# A nanobody against a bacterial FAS1 domain

The target was a bacterial protein containing a FAS1 domain. Its site combined a short helical region, neighboring strands and a loop at the end of the chain.

Target sequence: MAAVKAADLVATLQSAGPFTVFAPTNAAFGKLPAGTVETLVKPENKSMLAKILTYHVVAGNFNAGAVVKAIKDGGGKATLKTVSGGSIVASLENGKVVLTDENGRVATVVAADLNASNGVIHVVDAVVLPK

Starting nanobody: EVQLVESGGGLVQPGGSLTLSCAASGSTSRILFMAWYRQAPGKKRELVAGILRNGFIMYMDSVKGRFTISRDNAKNSVYLQMNSLRAEDTAVYYCAAEVRLSLHEFYMYWGQGTLVTVSS

Backbone model:
């Protein structure tokens, strides 16, 4: 997350807002199939990586309370439209917010409501991928 | 559960071509990633080429421009077209598929492997 985050994603987030970012840990990237992270970080895959990273970003300020309310108002599920254009489905499992991507991958929010200058950051335990 | 059957390996001279095939059967609607990995003697298994469910394609550096991965969704199959083969491409090639078993459980299924030998 750290190296790729520094250049392209930070610049995008600073130019517009407010945003909600579901930020994967380094361990979350380790759950992807072997060899995939090493391939994605190569310069020729920069646009693919940017699409994956911006899929982790939702326009607007969705703090944890707002996400939970949206889930409850949606009968147990809330559909969030990402900056990359695809959708993520949020739900609750054992009191935690779980994100399900368009491919069937899931990520759990493990630390919520980290404040940033133009939004909020939620830390997730896995990477989600756009359709 | 998913089963993967590879075919297409063999002996070829440097500069030659081979096409590897992998057919998936079983619970194929839950496949999130299909790929070819290879393992040469004394080396770790490494990703050669892969296709994510969303169509994103990845190649290792040394094969880019020479190998092409493709997918036939109707047949639940992936193919690896290997051109301009070199001695260093000699390895056992494995088809692999990442499958979601449950909400939080993912598993990589592996084929038995097919040997590719590039030798003059």
């Amino acid at each position: 997350m750290a190296a790729v985050k520094a250049a392209d994603l930070v610049a995008t987030l600073q130019s517009a807002g407010p945003f909600t970012v579901f930020a994967p840990t380094n361990a979350a990237f380790g759950k992807l199939p072997a060899g995939t992270v090493e391939t994605l970080v190569k310069p020729e895959n920069k646009s693919m990586l940017a699409k994956i990273l911006t899929y982790h970003v939702v326009a607007g300020n969705f703090n944890a309370g707002a996400v939970v309310k949206a889930i409850k108002d949606g009968g147990g599920k809330a559909t969030l439209k990402t900056v990359s254009g695809g959708s993520i489905v949020a739900s609750l499992e054992n009191g935690k917010v779980v994100l399900t991507d368009e491919n069937g991958r899931v990520a759990t929010v493990v630390a919520a409501d980290l404040n940033a200058s133009n939004g909020v950051i939620h830390v997730v335990d896995a990477v989600v991928l756009p359709k | 559960e998913v089963q993967l059957v590879e075919s297409g390996g063999g002996l070829v001279q440097p500069g030659g071509s081979l096409t590897l095939s992998c057919a998936a059967s079983g619970s194929t609607s839950r496949i999130l990633f299909m790929a070819w990995y290879r393992q040469a003697p004394g080396k770790k298994r490494e990703l050669v080429a892969g296709i994510l469910r969303n169509g994103f394609i990845m190649y290792m550096d040394s094969v880019k421009g020479r190998f092409t991965i493709s997918r036939d969704n109707a047949k639940n199959s992936v193919y690896l077209q290997m051109n301009s083969l070199r001695a260093e491409d000699t390895a056992v090639y494995y088809c692999a598929a990442e499958v979601r078993l449950s909400l939080h459980e993912f598993y990589m299924y592996w084929g038995q492997g097919t040997l590719v030998t590039v030798s003059s």

Residues are numbered sequentially along each chain, without an antibody numbering scheme. All structures and outcomes were computed predictions of the interface, not measurements. Each mutant was compared with the baseline, the best design up to that point.

## The binder loops around target Pro33 and Arg105

The first mutant was L32Q+N54E. Binder Leu32, in CDR1, had rested against target Arg105, while Asn54, in CDR2, hydrogen-bonded to the backbone of target Pro130 and touched Lys131. Swapped into the baseline, the pair impaired predicted binding. No reliable pose emerged, but losing a nonpolar contact or an amide hydrogen-bond donor could have been responsible.

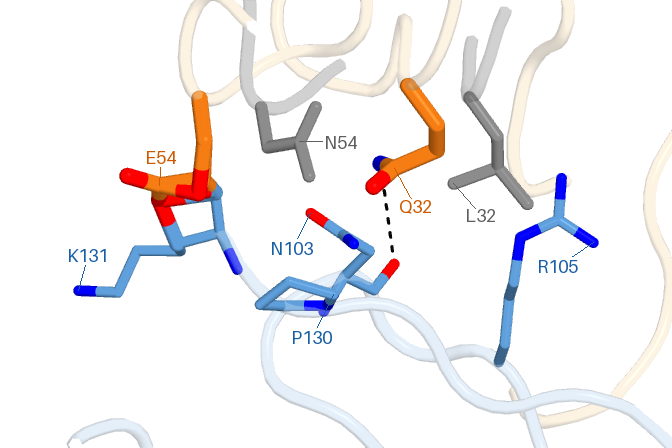
L32Q+N54E near target Arg105, Pro130 and Lys131, with old side chains gray, new ones orange and target residues blue. The close-ups each come from a single predicted structure, whose polar contacts are dashed; the text follows the consensus of the predictions, so the two can differ.

F33L+E98R changed two binder residues touching target Pro33: Phe33 in CDR1 and Glu98 in CDR3, which also formed a salt bridge with target Arg105. For this binder, the pair was predicted to hinder binding. The pose was uncertain, though two facing arginines would probably repel.

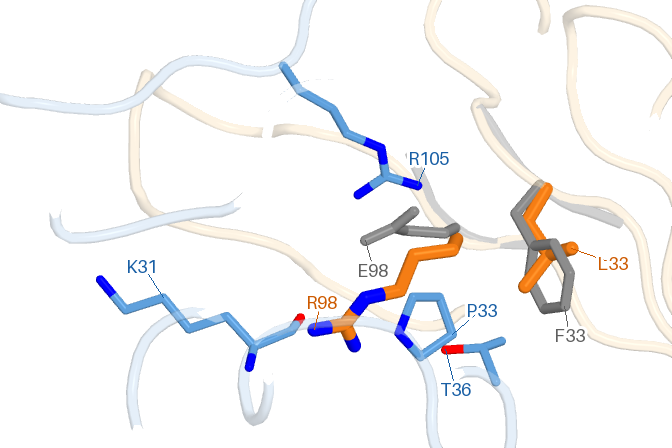
F33L+E98R laid onto the baseline pose, near target Pro33 and Arg105.

F33S+F106H replaced the binder rings lying against target Pro33 and, from CDR3, target Arg105. The mutant's predicted affinity increased, and it became the baseline. Ser33 only grazed those residues and His106 made no steady contact. Binder Leu52 shifted from target Leu129 to Pro33, and binder Arg53 gained a hydrogen bond to the target backbone while Tyr37 lost one. Removing bulk may have let the loops resettle, but neither substitution was tested alone.

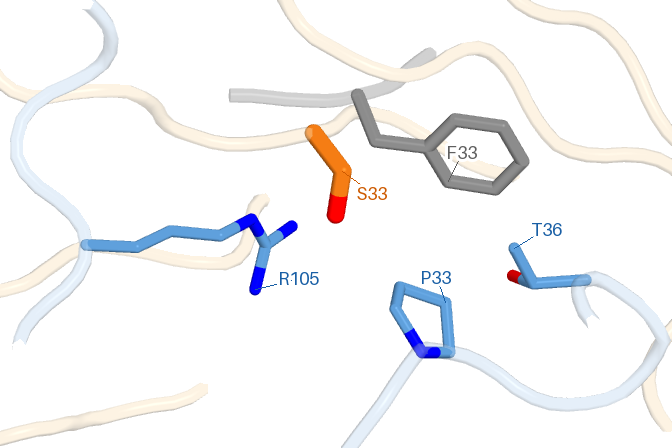
F33S beside target Pro33, Thr36 and Arg105.

## CDR3 and the target strands

In R100Y+L103V, binder Arg100 had hydrogen-bonded to the backbone of target Gly104 and touched Val106, while binder Leu103 lay against target Glu93 and Val106. Modelled binding deteriorated sharply. The mutant could not be placed reliably; perhaps tyrosine missed the backbone bond, or valine lacked reach.

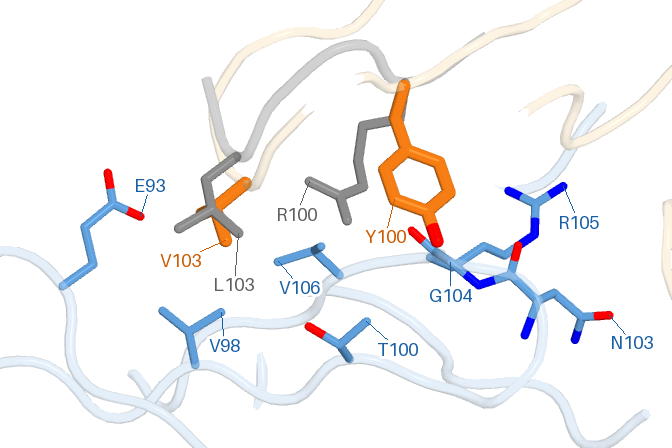
R100Y+L103V laid onto the baseline pose, near target Glu93, Gly104 and Val106.

## CDR2 and its neighbors

L52F+E98Y altered two binder contacts with target Pro33, along with the salt bridge from Glu98 to target Arg105. In the baseline, these substitutions greatly impaired predicted binding. No dependable pose resulted, leaving the lost charge pair as one plausible cause.

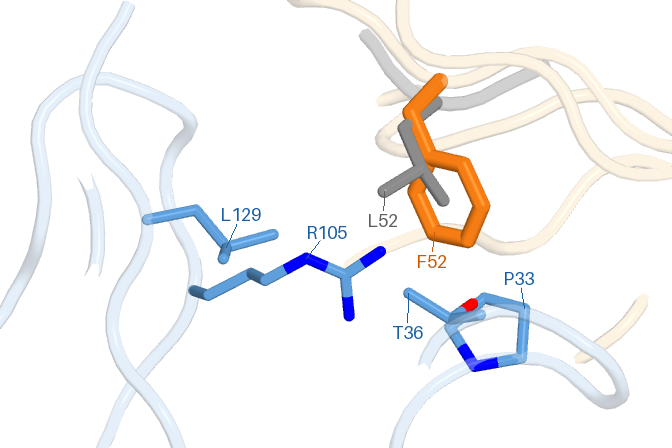
L52F from this mutant, laid onto the baseline pose near target Pro33, Thr36, Arg105 and Leu129.

N54G removed the binder side chain that bonded to target Pro130 and touched Lys131. It was predicted to hinder binding. Gly54 made a backbone hydrogen bond to target Asn103 instead, apparently too little to replace the hold on the terminal loop.

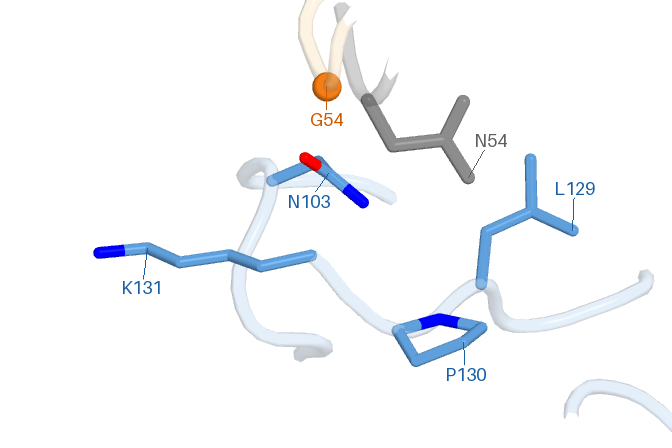
N54G near target Asn103, Pro130 and Lys131.

L32Y+R53H replaced binder Leu32, against target Gly104 and Arg105, and binder Arg53, which bonded to the backbone of target Asn103. Computed affinity decreased steeply. The new contacts were unresolved, but tyrosine may have been too bulky or histidine too short.

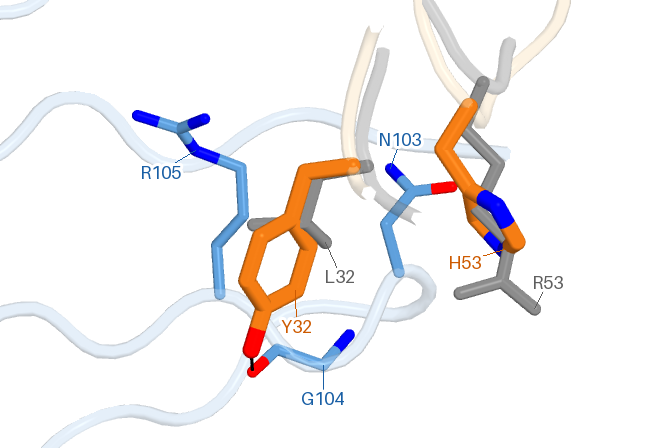
L32Y+R53H beside target Asn103, Gly104 and Arg105.

L52Y put a phenol ring where binder Leu52 touched target Pro33. Predicted binding deteriorated badly, with no trustworthy pose. The site may not have accommodated a ring tipped with a hydroxyl, which needs both room and a polar partner.

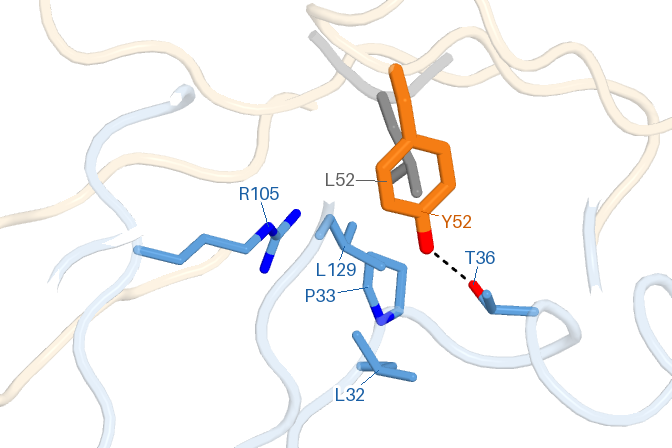
L52Y among target Pro33, Thr36, Arg105 and Leu129.

M58L+L103W changed binder Met58, which lay along target Gly35, Thr36 and Thr39, and binder Leu103, against target Glu93 and Val106. Together they severely impaired modelled binding. The geometry was uncertain, though branched leucine or bulky tryptophan could have spoiled a close fit.

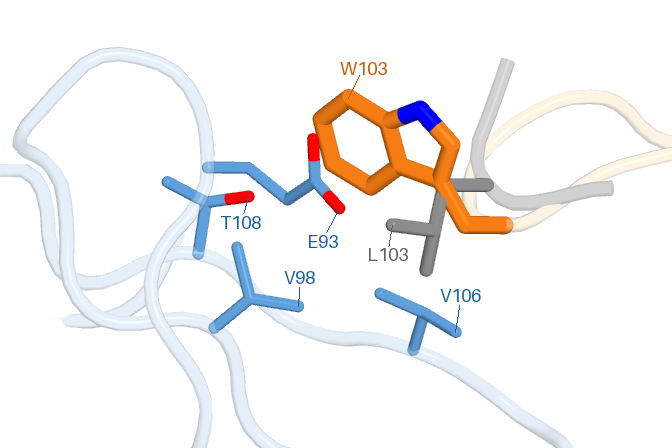
L103W near target Glu93, Val98, Val106 and Thr108.

In L32R+S33Y, binder Leu32 had contacted target Gly104 and Arg105, and binder Ser33 had brushed target Pro33 and Arg105. The pair was predicted to hinder binding strongly. No convincing complex formed in the model, possibly through repulsion from target Arg105 or crowding by the new ring.

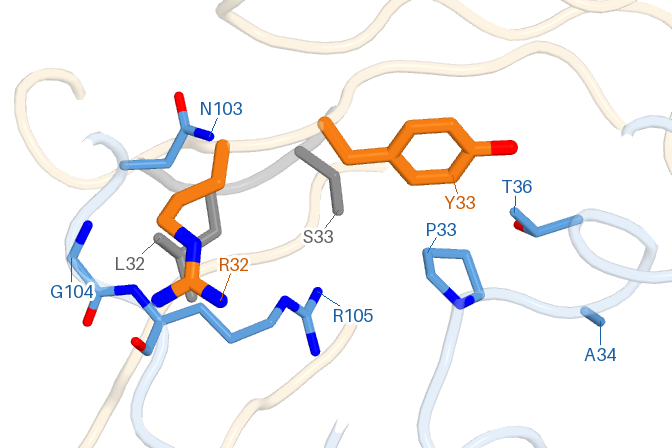
L32R+S33Y near target Pro33, Gly104 and Arg105.

L52F alone enlarged the binder leucine resting on target Pro33. Predicted affinity increased, and this mutant became the baseline. Phe52 reached target Pro33, Thr36, Arg105 and Leu129, while binder framework residue Tyr37 regained its bond to the backbone of target Ala34. The ring probably filled the space better than leucine. In hindsight, this pointed to the hydroxyl as the trouble in L52Y, and to E98Y in the earlier pair.

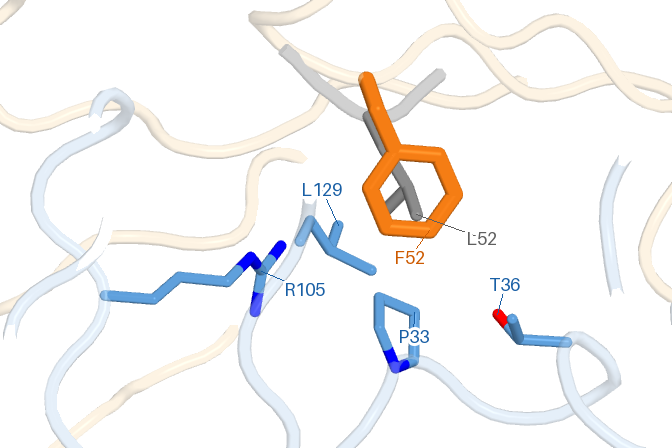
L52F among target Pro33, Thr36, Arg105 and Leu129.

## Along target Asn103 to Val106

E98S shortened and neutralized the binder glutamate that touched target Pro33 and paired with Arg105. Computed binding deteriorated sharply. Although no pose could be trusted, every mutant replacing Glu98 had fared worse, suggesting that the salt bridge mattered.

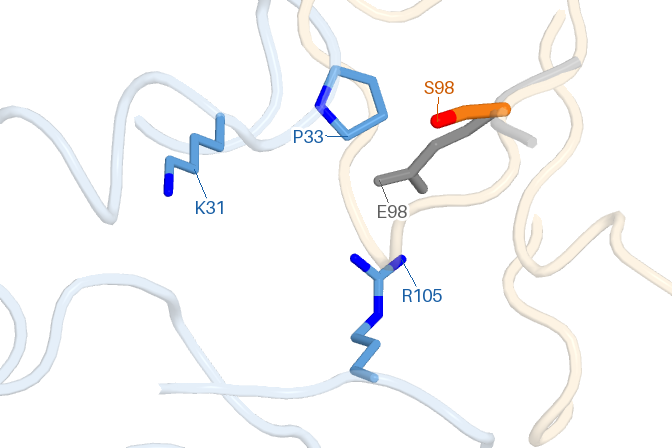
E98S laid onto the baseline pose, near target Lys31, Pro33 and Arg105.

L32T put a smaller, polar residue where binder Leu32 met target Arg105. It greatly impaired predicted binding and left the pose unresolved. Threonine may have been too short to cover the nonpolar stem of the arginine.

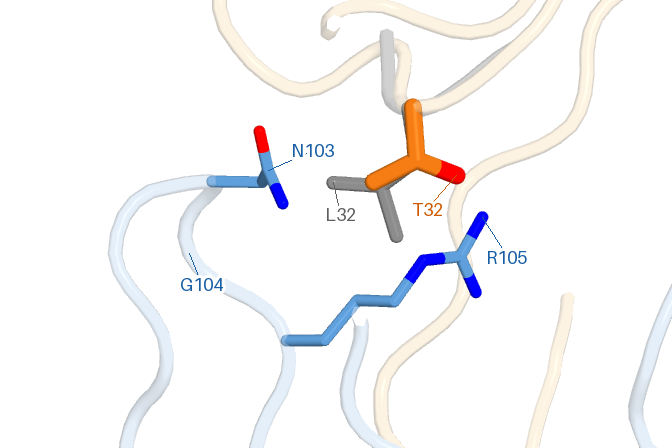
L32T laid onto the baseline pose, near target Asn103, Gly104 and Arg105.

R100K exchanged the binder arginine that bonded to the backbone of target Gly104. For this binder it was predicted to be binding-neutral, and the baseline kept arginine. Lys100 preserved the bond and lay against Gly104, so either long, positive hydrogen-bond donor seemed adequate.

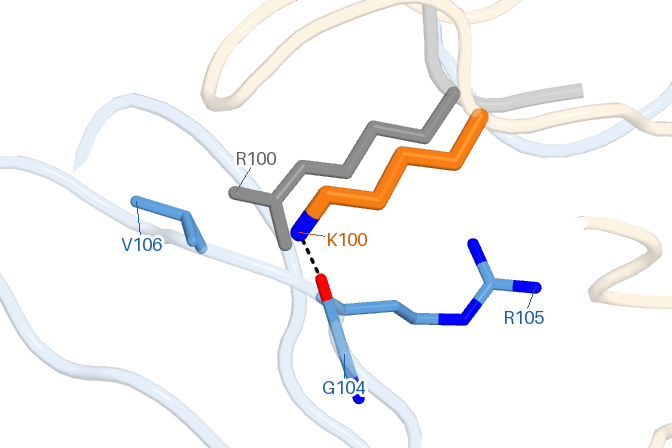
R100K beside target Gly104, Arg105 and Val106.

R53Q+L103V shortened binder Arg53, bonded to target Asn103, and binder Leu103, resting on target Val106. The mutant's modelled affinity decreased. Val103 still touched Val106, whereas Gln53 lost the hydrogen bond and only skimmed Asn103. That loss seemed the likelier cause, although the substitutions were not separated.

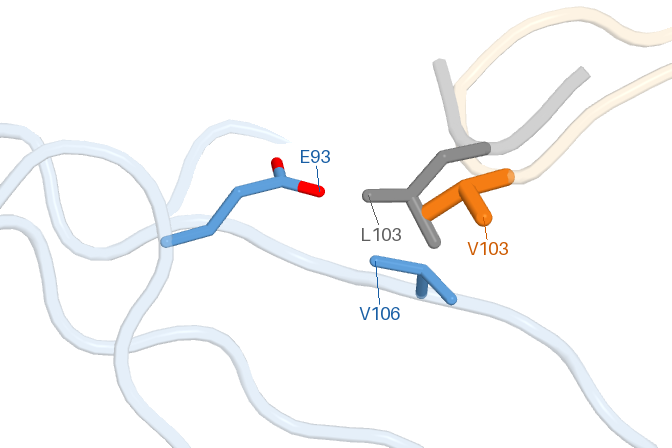
L103V near target Glu93 and Val106.

L32I moved the branch point of the binder side chain lying against target Arg105. Predicted binding deteriorated greatly, with no reliable contacts to explain why. Since isoleucine is similarly nonpolar, leucine's particular shape probably mattered.

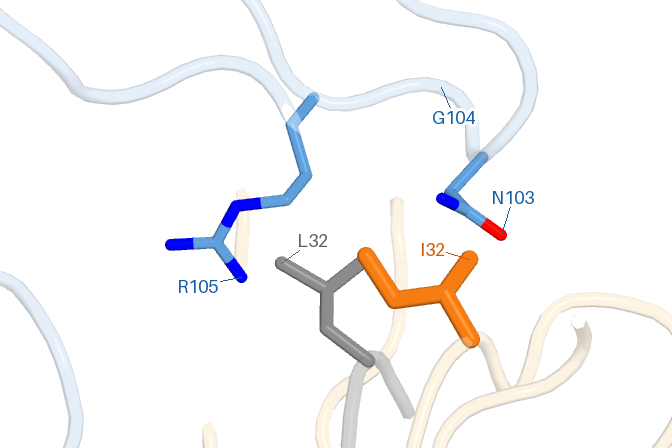
L32I near target Asn103, Gly104 and Arg105.

H106Y+Y107T changed adjacent CDR3 residues: His106 had grazed target Arg105, and Tyr107 had no lasting target contact. Swapped into the baseline, the pair greatly boosted predicted binding and was kept. Tyr106 nestled against target Lys31 and Arg105 and hydrogen-bonded to the backbone of Val106, while binder His104 gained a backbone hydrogen bond to target Lys31. Thr107 made no steady contact. The new tyrosine offered the clearest explanation, but Thr107 could have helped by reshaping the loop.

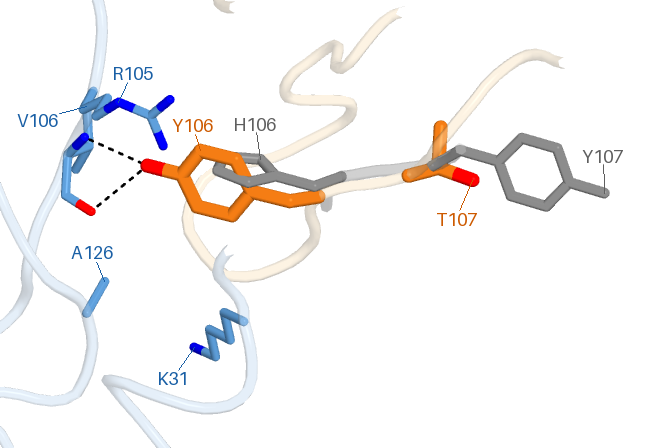
H106Y+Y107T near target Lys31, Arg105, Val106 and Ala126.

## The whole interface

The best design carried F33S+L52F+F106Y+Y107T relative to the start, and was predicted to bind far better.

Final sequence: EVQLVESGGGLVQPGGSLTLSCAASGSTSRILSMAWYRQAPGKKRELVAGIFRNGFIMYMDSVKGRFTISRDNAKNSVYLQMNSLRAEDTAVYYCAAEVRLSLHEYTMYWGQGTLVTVSS

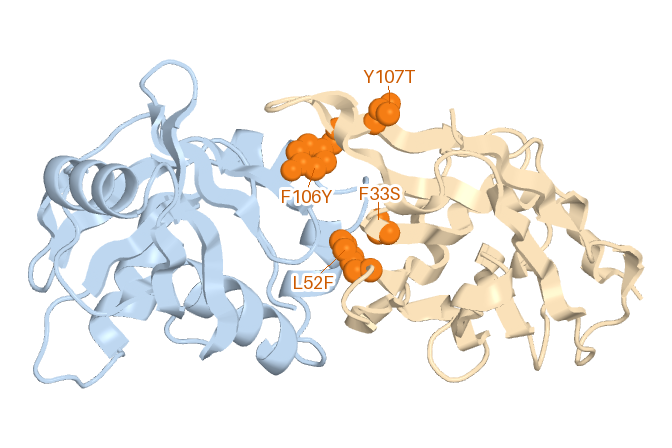
The final complex, with the target pale blue, the binder pale orange and side chains that differ from the start as orange spheres.

The predictions favored a binder that surrounded target Arg105: leucine at position 32, phenylalanine at 52, a salt-bridging glutamate at 98 and tyrosine at 106, tested alongside Thr107. Small Ser33 accompanied these, though its own contribution was never isolated.

They also favored hydrogen-bond donors aimed at the target backbone: binder Arg53 to Asn103, Asn54 to Pro130, and arginine or lysine at 100 to Gly104. Binder Phe56 and Met58 supplied nonpolar contacts with the helices, and Leu103 with the strands. Framework Asp61 and Lys64, never varied, formed salt bridges with target Lys42 and Glu44.

The models argued against replacing binder Leu32, even with isoleucine, removing the negative charge at 98, placing tyrosine at 52, or giving up the donors at 53, 54 and 100.